# Tuning a nanobody against a glutaredoxin

The target is glutaredoxin from Candidatus Nanohaloarchaea: MTEAEILTTPTCPHCTKLKEWMDQNGYDYTEVDPEEDTERAVELMRKSGERGVPQTFVGDEFVLGFRPDMVQELMEQSATADVKHR

The starting nanobody, numbered sequentially along the chain: QVQLVESGGGLVQAGGSLRLSCAASGFTGSLIAIHWYRQAPGKEREWVAAISWSRGNTHYADSVKGRFTISRDNAKNTVYLQMNSLKPEDTAVYYCNVLILKSTQRFEDYWGQGTQVTVSS

In silico complex, binder last:
Amino acid sequence: MTEAEILTTPTCPHCTKLKEWMDQNGYDYTEVDPEEDTERAVELMRKSGERGVPQTFVGDEFVLGFRPDMVQELMEQSATADVKHR
Amino acid sequence: QVQLVESGGGLVQAGGSLRLSCAASGFTGSLIAIHWYRQAPGKEREWVAAISWSRGNTHYADSVKGRFTISRDNAKNTVYLQMNSLKPEDTAVYYCNVLILKSTQRFEDYWGQGTQVTVSS
């Protein structure tokens, strides 16, 4: 099962929209809030080289911003890759 | 314009203690967290500890849990790292990093120049 990490803040409207979209589509994710888990939040920003939110990380790939089409592609590509390896 | 001043480094024998400080000034926006990193010669920079600013949540790397304590003084925009039971493998340049939220959706971070900690056996 593919699980994404989403870098968010509590005041970010696009982060809220993204999480609602993920929930509606049944995609699993963990929310990373810099005020709750600042170590992981900084690791994610270094990985992407981006400082904006939301950022969605799936495996080695990421999406900056509210881009559900891009996130869907990554989530479904990752699920297909897991099946092909078995 | 943003200034981070680290201090408190030095030479100490194994089993000893040091207290590092990092004072932040000259920034705009909301201070979110202050992190400590360290880098030994020839190695990658390693995260050590962090404290979130408004909530005061503390986080530690496994290698320092129980030995290091991070704390803050909100009035002075200063963070402290109390390092106890020091080991030779703690030898490194220690850097503070401040995470700032400049708008509702954009972070910036700033680094200090580092302070050397050397632990002799």
């Amino acid at each position: 099962m593919t699980e994404a990490e989403i870098l968010t803040t509590p005041t970010c409207p696009h982060c809220t929209k993204l999480k609602e979209w993920m929930d509606q589509n049944g995609y699993d994710y963990t929310e990373v809030d810099p005020e709750e888990d600042t170590e992981r939040a900084v690791e994610l920003m270094r990985k992407s080289g981006e400082r904006g939110v939301p950022q969605t990380f799936v495996g080695d790939e990421f999406v900056l911003g509210f881009r559900p089409d891009m996130v869907q592609e990554l989530m479904e590509q990752s699920a297909t890759a897991d099946v092909k390896h078995r | 314009q943003v200034q981070l001043v680290e201090s408190g480094g030095g030479l100490v024998q194994a089993g000893g203690s040091l207290r590092l400080s990092c004072a932040a000034s000259g920034f705009t926006g909301s201070l979110i967290a202050i992190h400590w990193y360290r880098q030994a010669p020839g190695k990658e920079r390693e995260w050590v500890a962090a404290i979130s600013w408004s909530r005061g949540n503390t986080h530690y790397a496994d290698s320092v849990k129980g030995r290091f304590t991070i704390s803050r003084d909100n009035a002075k925009n200063t963070v402290y790292l109390q390092m106890n039971s020091l080991k030779p493998e703690d030898t490194a340049v220690y850097y503070c990093n401040v995470l700032i939220l400049k708008s509702t959706q954009r972070f910036e971070d700033y680094w200090g120049q580092g302070t050397q900690v050397t632990v002799s056996s």

Every structure and binding outcome here is computed rather than measured.

1. When S52->Y + R55->L is introduced into the starting sequence, predicted binding weakens. In the binder's CDR2 loop, S52 rests against the target's E35, while R55 forms salt bridges with E35 and E36. The mutant has no reliable pose, but leucine cannot pair with those acids, and tyrosine may be too bulky for the serine's place.

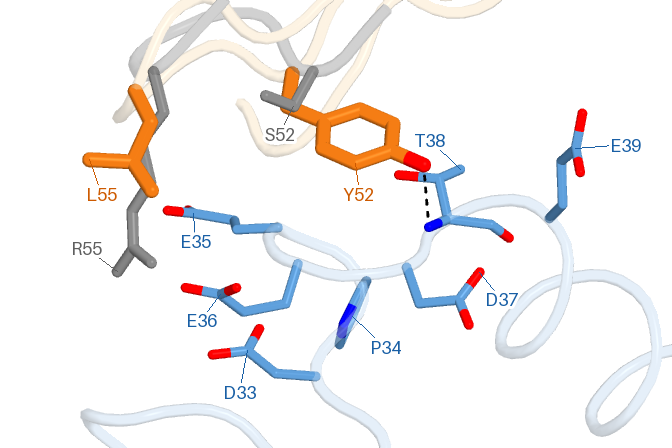
S52->Y + R55->L near the target's D33 to E39, with old side chains in gray, new ones in orange and target residues in blue. The close-ups each come from a single predicted structure, whose polar contacts are dashed; the text follows the consensus of the predictions, so the two can differ.

2. With H59->Y + D109->Q, predicted binding suffers. In the parent sequence, H59 in CDR2 hydrogen-bonds to the backbone of the target's E36, and D109 in CDR3 forms a salt bridge with its R51. Tyrosine changes the reach of one side chain and glutamine removes the charge of the other. Without a trustworthy pose, it is unclear which matters.

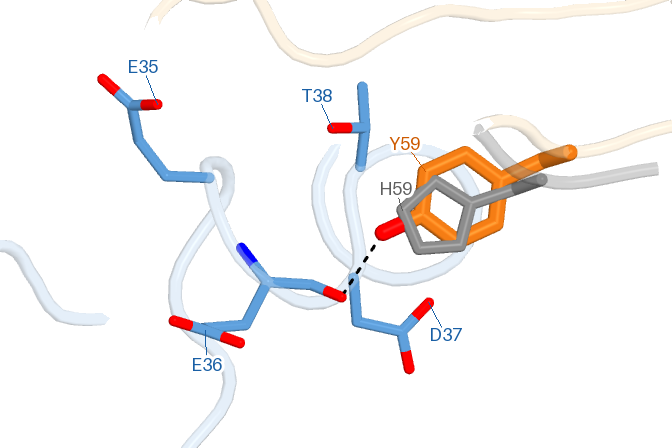
H59->Y beside the target's E35, E36, D37 and T38.

3. With T104->P + F107->N in CDR3, the binder is expected to bind worse. The parent's T104 makes a backbone hydrogen bond to the target's T9. F107 lies against T9, P34, M45 and V53, and bonds backbone to backbone with R51. The mutant's placement is uncertain, but a small polar asparagine seems a poor fit for that largely nonpolar patch, and proline restricts the loop's backbone.

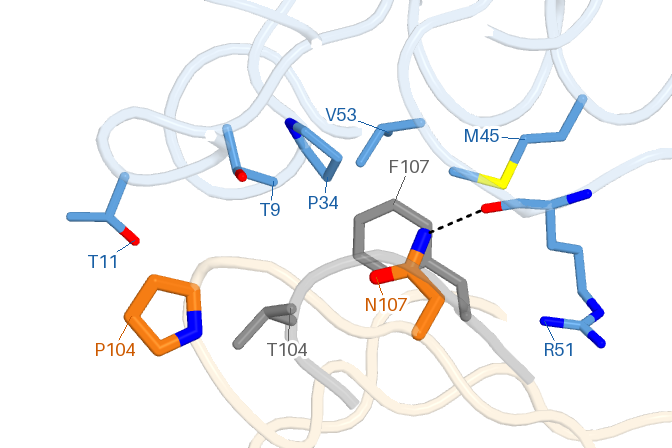
T104->P + F107->N among the target's T9, P34, M45, R51 and V53.

4. Judged against the parent sequence, Q105->M + F107->R has a looser predicted hold. The binder's Q105 touches the target's C12 and V53 and hydrogen-bonds to the V53 backbone, which a methionine side chain is unlikely to do. Arginine brings a positive charge to the phenylalanine's greasy site, near the target's own R51. That mismatch is a plausible cause, though no dependable pose emerges to confirm it.

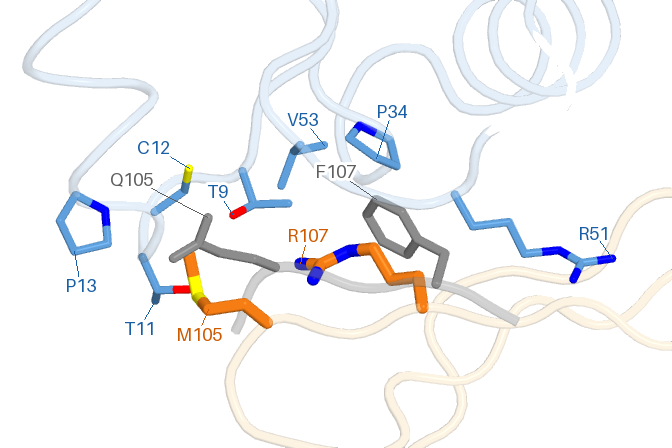
Q105->M + F107->R laid onto the parent's pose, near the target's T9, C12, P34, R51 and V53.

5. When R55->L + R106->I goes in, modelled binding is weakened. The binder gives up the arginine that pairs with the target's E35 and E36, along with a CDR3 arginine that leans on R51. The complex cannot be modelled with confidence. This second setback involving R55->L suggests that the acidic patch needs a positive partner.

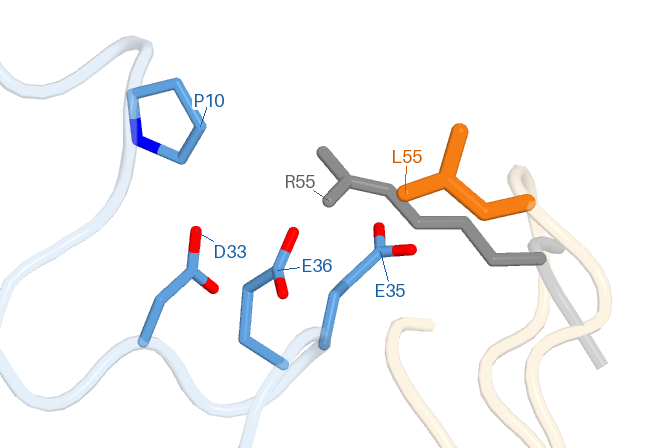
R55->L facing the target's D33, E35 and E36.

6. For S52->N + R106->Y, predicted binding drops. The parent's S52 sits against the target's E35, and its R106 against R51. Asparagine is still polar but needs more room than serine, and tyrosine replaces a flexible chain with a rigid ring. Either could disturb the fit, and the mutant finds no convincing pose.

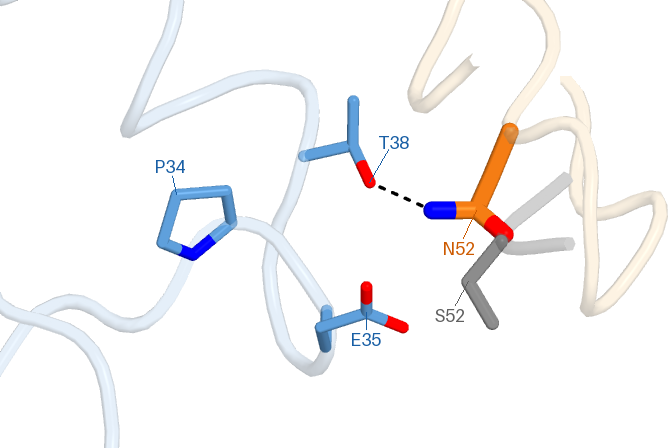
S52->N beside the target's P34, E35 and T38.

7. Carrying N57->T + R106->I, the binder is predicted to bind less well. N57 in CDR2 hydrogen-bonds to the target's E36 and the backbone of E35, which the shorter threonine may not reach. Again the pose is unreliable. Each mutant that replaces the binder's R106 has fared worse, although its contact with the target's R51 does little to explain why.

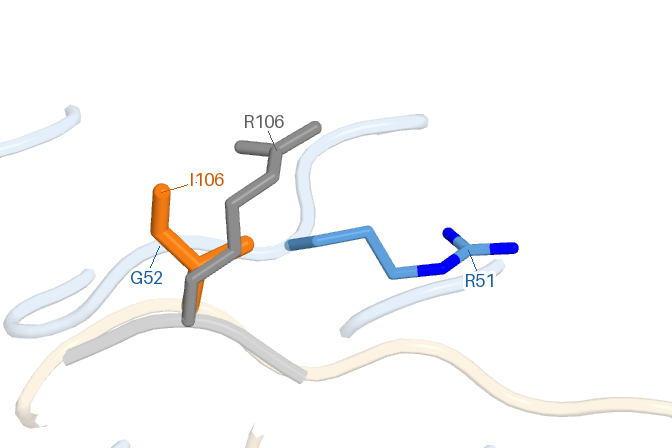
R106->I next to the target's R51 and G52.

8. Compared with the parent, S54->R + F107->A has a weaker computed grip. S54 in CDR2 hydrogen-bonds to the target's E35. Arginine could in principle pair with that acid, but it is far longer. Alanine, meanwhile, removes the ring that covers the target's T9, P34, M45 and V53. No clear pose forms, and the lost ring is a likely contributor.

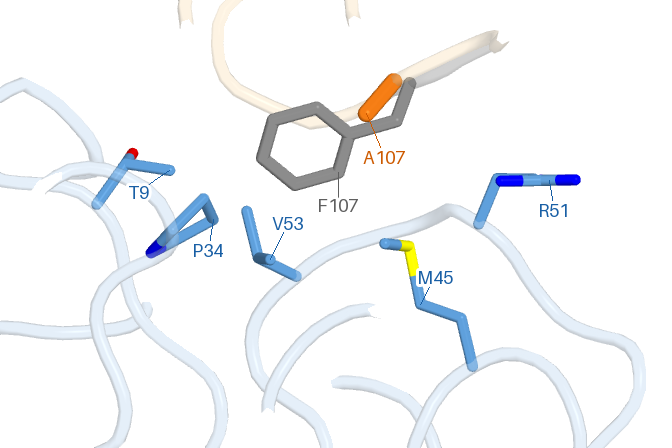
F107->A amid the target's T9, P34, M45, R51 and V53.

9. Introducing I32->L + S54->H weakens predicted binding. I32 in CDR1 nestles against the target's P34 and E35, and S54 bonds to that same glutamate. Leucine keeps the greasiness but branches differently, while histidine puts a ring in place of a small hydroxyl. Shape may matter here, though the pose is too uncertain to say.

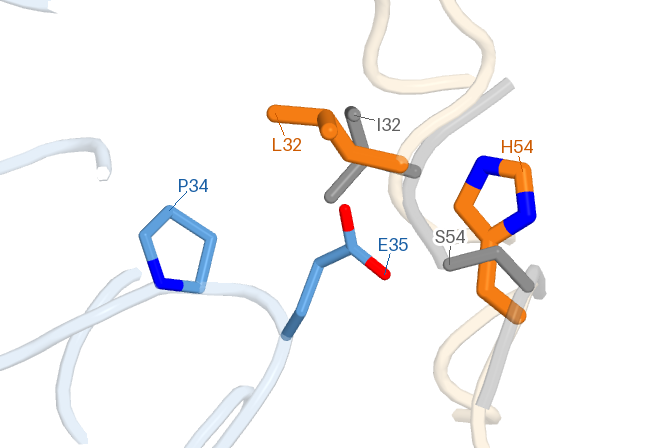
I32->L + S54->H beside the target's P34 and E35.

10. As for I32->Y + H59->R, modelled binding suffers. Both swaps enlarge a binder side chain that already meets the target, I32 at P34 and E35, and H59 at the backbone of E36. With no credible pose for the mutant, crowding is only a guess. The starting sequence remains the parent.

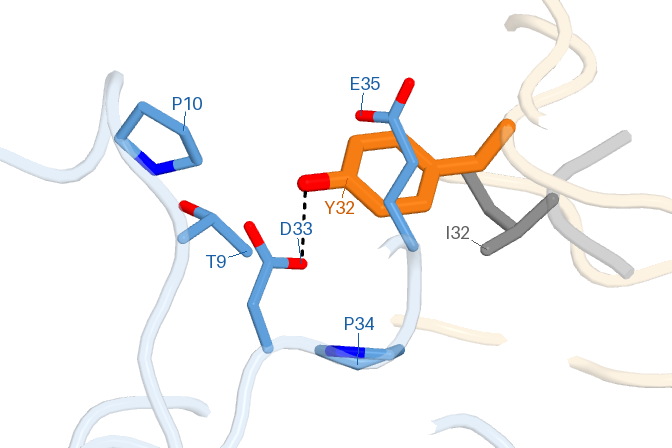
I32->Y near the target's T9, P10, D33, P34 and E35.

11. With A33->G + H35->M in CDR1, the binder is expected to bind far better. The binder's A33 lay against the target's T38, which glycine only grazes. H35 hydrogen-bonded to T38 and touched V42, whereas methionine gives up the bond and spreads across T38, E39 and V42. Elsewhere, the binder's Y37 and N97 gain hydrogen bonds to the target's R46, and L99 reaches T38. A smaller residue beside a flexible, nonpolar one may let the binder settle better against this helix. Both swaps enter the parent sequence.

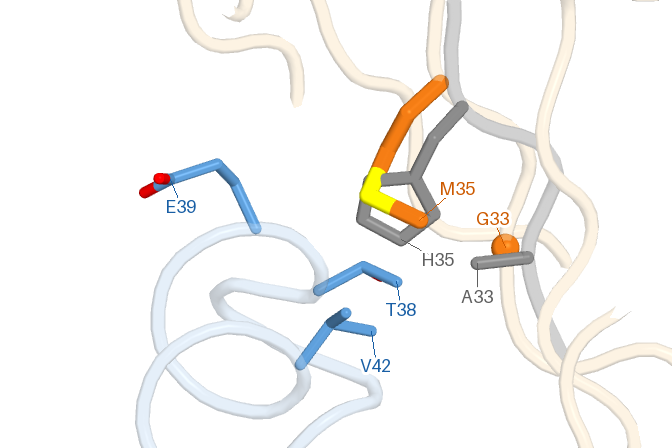
A33->G + H35->M against the target's T38, E39 and V42.

12. Judged against this new parent, R55->N + D109->G has a far looser predicted hold. The binder's R55 now forms salt bridges with the target's D33 and E36, and D109 with R46 and R51. Asparagine manages only hydrogen bonds to E36 and the E35 backbone, and glycine scarcely meets R51. The binder's S52 also leaves E35, and N97 loses its bond to R46. Stripping charge pairs from both sites with little in return probably explains the fall.

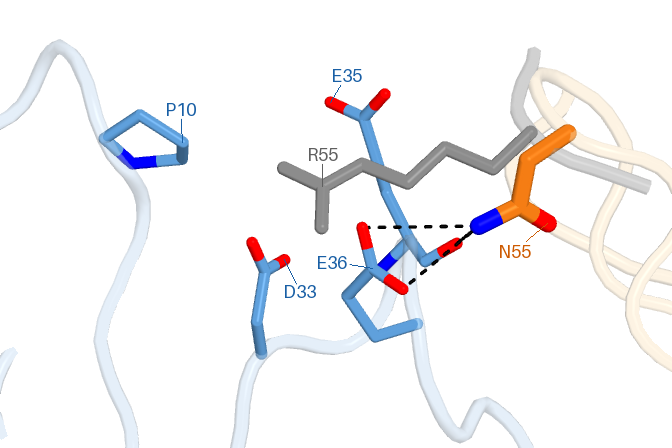
R55->N facing the target's D33, E35 and E36.

13. When A50->K + S54->N is introduced into CDR2, predicted binding weakens. A50 only brushed the target's E39, while lysine reaches T38 and bonds to the E36 backbone. Asparagine keeps the serine's bond to E35 and adds some packing. However, the binder's Y37, S52 and N57 lose hydrogen bonds to the target's R46, E35 and E36, respectively. The larger side chains may win their contacts by displacing others.

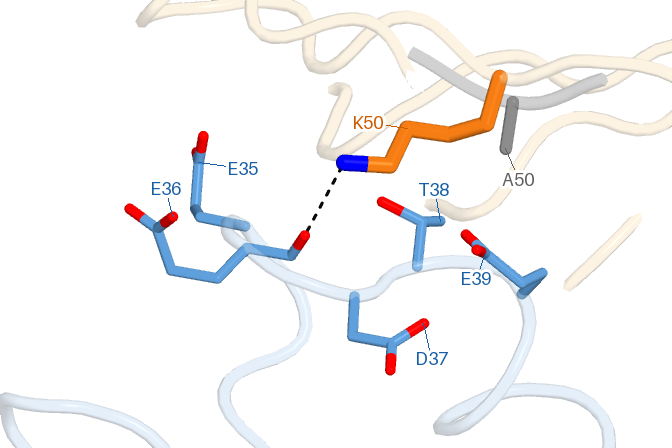
A50->K beside the target's E35 to E39.

14. With M35->L + D109->L, predicted binding improves. The binder's L35 covers the same T38, E39 and V42 as methionine did. L109 gives up the salt bridges to the target's R46 and R51 and lies against V42 and R51 instead. In CDR3, T104 regains its backbone bond to the target's T9, and Q105 bonds to H14. Charge at position 109 thus seems dispensable when suitable nonpolar packing replaces it. Both swaps are kept.

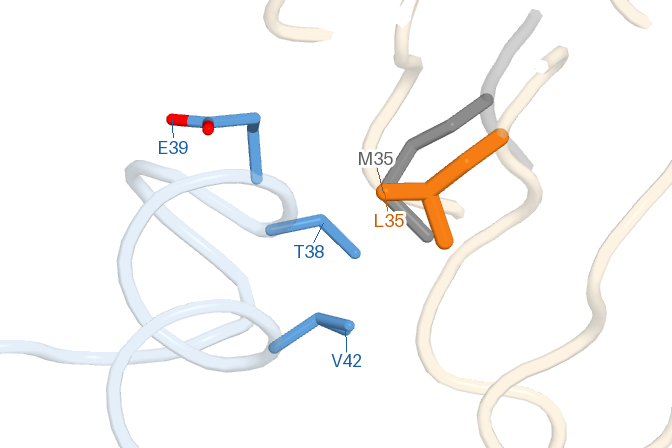
M35->L against the target's T38, E39 and V42.

15. Given N57->R + Q105->L, the binder is expected to bind better. In this parent, N57 bonds to the backbone of the target's E36, whereas arginine lies along that residue and forms a salt bridge with it. L105 keeps the glutamine's contact with the target's C12 but drops those with H14 and V53. The binder's T104 also loses its bond to T9, and L109 slips off R51. The new charge pair may outweigh these losses, though the swaps are not tested apart. Both carry forward.

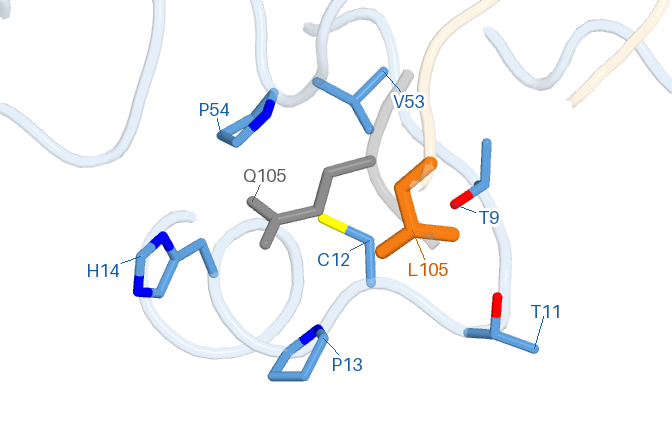
Q105->L near the target's C12, P13, H14 and V53.

16. Relative to that parent, G33->N + L101->Q has a far looser computed hold. The binder's G33 sits just within reach of the target's T38, and L101 in CDR3 rests on T9. The mutant can no longer be placed reliably. Asparagine may overfill a space that has held alanine and glycine, while glutamine makes a nonpolar contact polar.

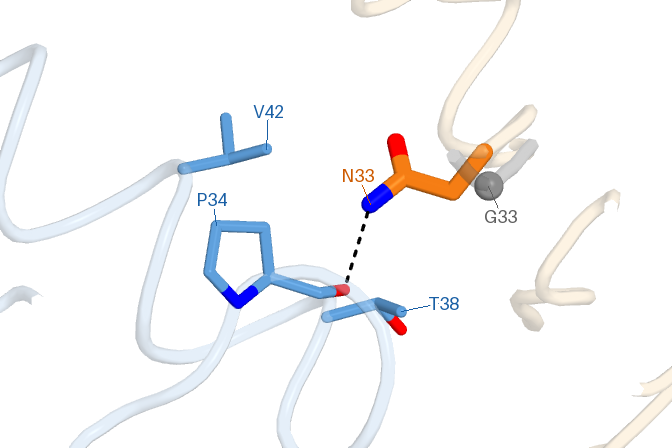
G33->N near the target's P34, T38 and V42.

17. When L105->I + L109->M goes into CDR3, predicted binding is weakened. Isoleucine keeps the contact with the target's C12 and restores both packing and a backbone bond with V53. Methionine extends from V42 to M45 and R51, and the binder's T104 bonds to T9 again. These added contacts do not explain the decline, and both leucines stay.

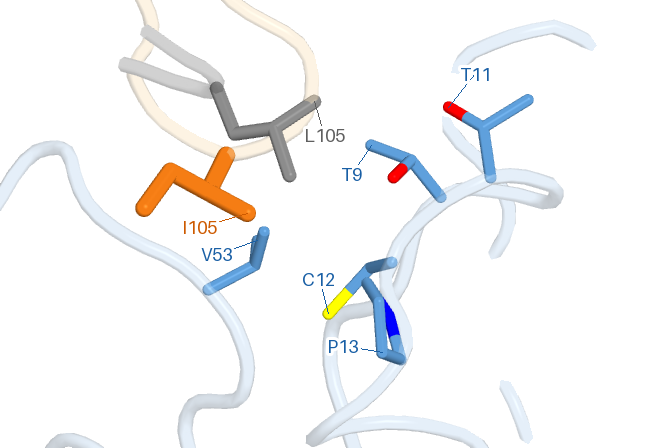
L105->I beside the target's T9, C12, P13 and V53.

The best design is mutant 15, which differs from the start by A33->G + H35->L + N57->R + Q105->L + D109->L. It has a confidently modelled interface and is predicted to bind far better than the starting nanobody.

Its sequence: QVQLVESGGGLVQAGGSLRLSCAASGFTGSLIGILWYRQAPGKEREWVAAISWSRGRTHYADSVKGRFTISRDNAKNTVYLQMNSLKPEDTAVYYCNVLILKSTLRFELYWGQGTQVTVSS

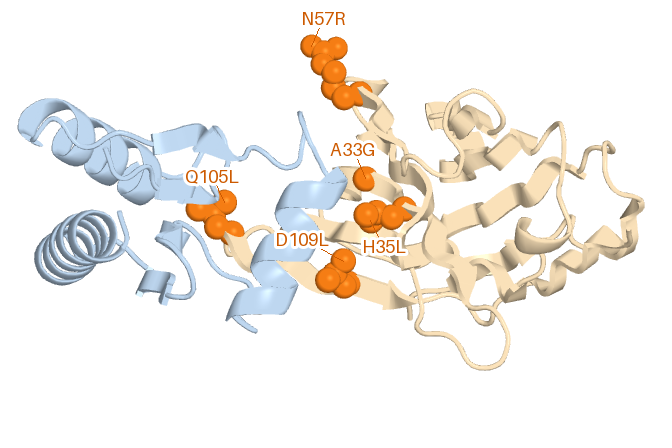
The final complex, with the target in pale blue, the binder in pale orange and side chains that differ from the start as orange spheres.

So what does this target want? Since swaps always come in pairs, any single position's role is an inference. At the target's acidic loop, the predictions favor arginines in CDR2, with R55 pairing with D33 and E36, and R57 with E36. Beside them, they favor small serines at binder positions 52 and 54 to hydrogen-bond with the target's E35. They also favor keeping the binder's I32 against P34 and E35, and H59 against D37.

Along the target's helix from T38 to M45, the predictions favor nonpolar side chains, namely the binder's L35, W47, L99 and L109, with room left by G33 and A50. In CDR3, they favor an aromatic F107 covering the target's T9, P34, M45, R51 and V53, supported by L101 on T9 and L105 on C12.

The changes to avoid are removing the charge at binder position 55, replacing F107 or R106, and putting large side chains at 33, 50, 52 or 54. Every mutant that does so is predicted to bind worse, and extra contacts alone are no guarantee of a better prediction.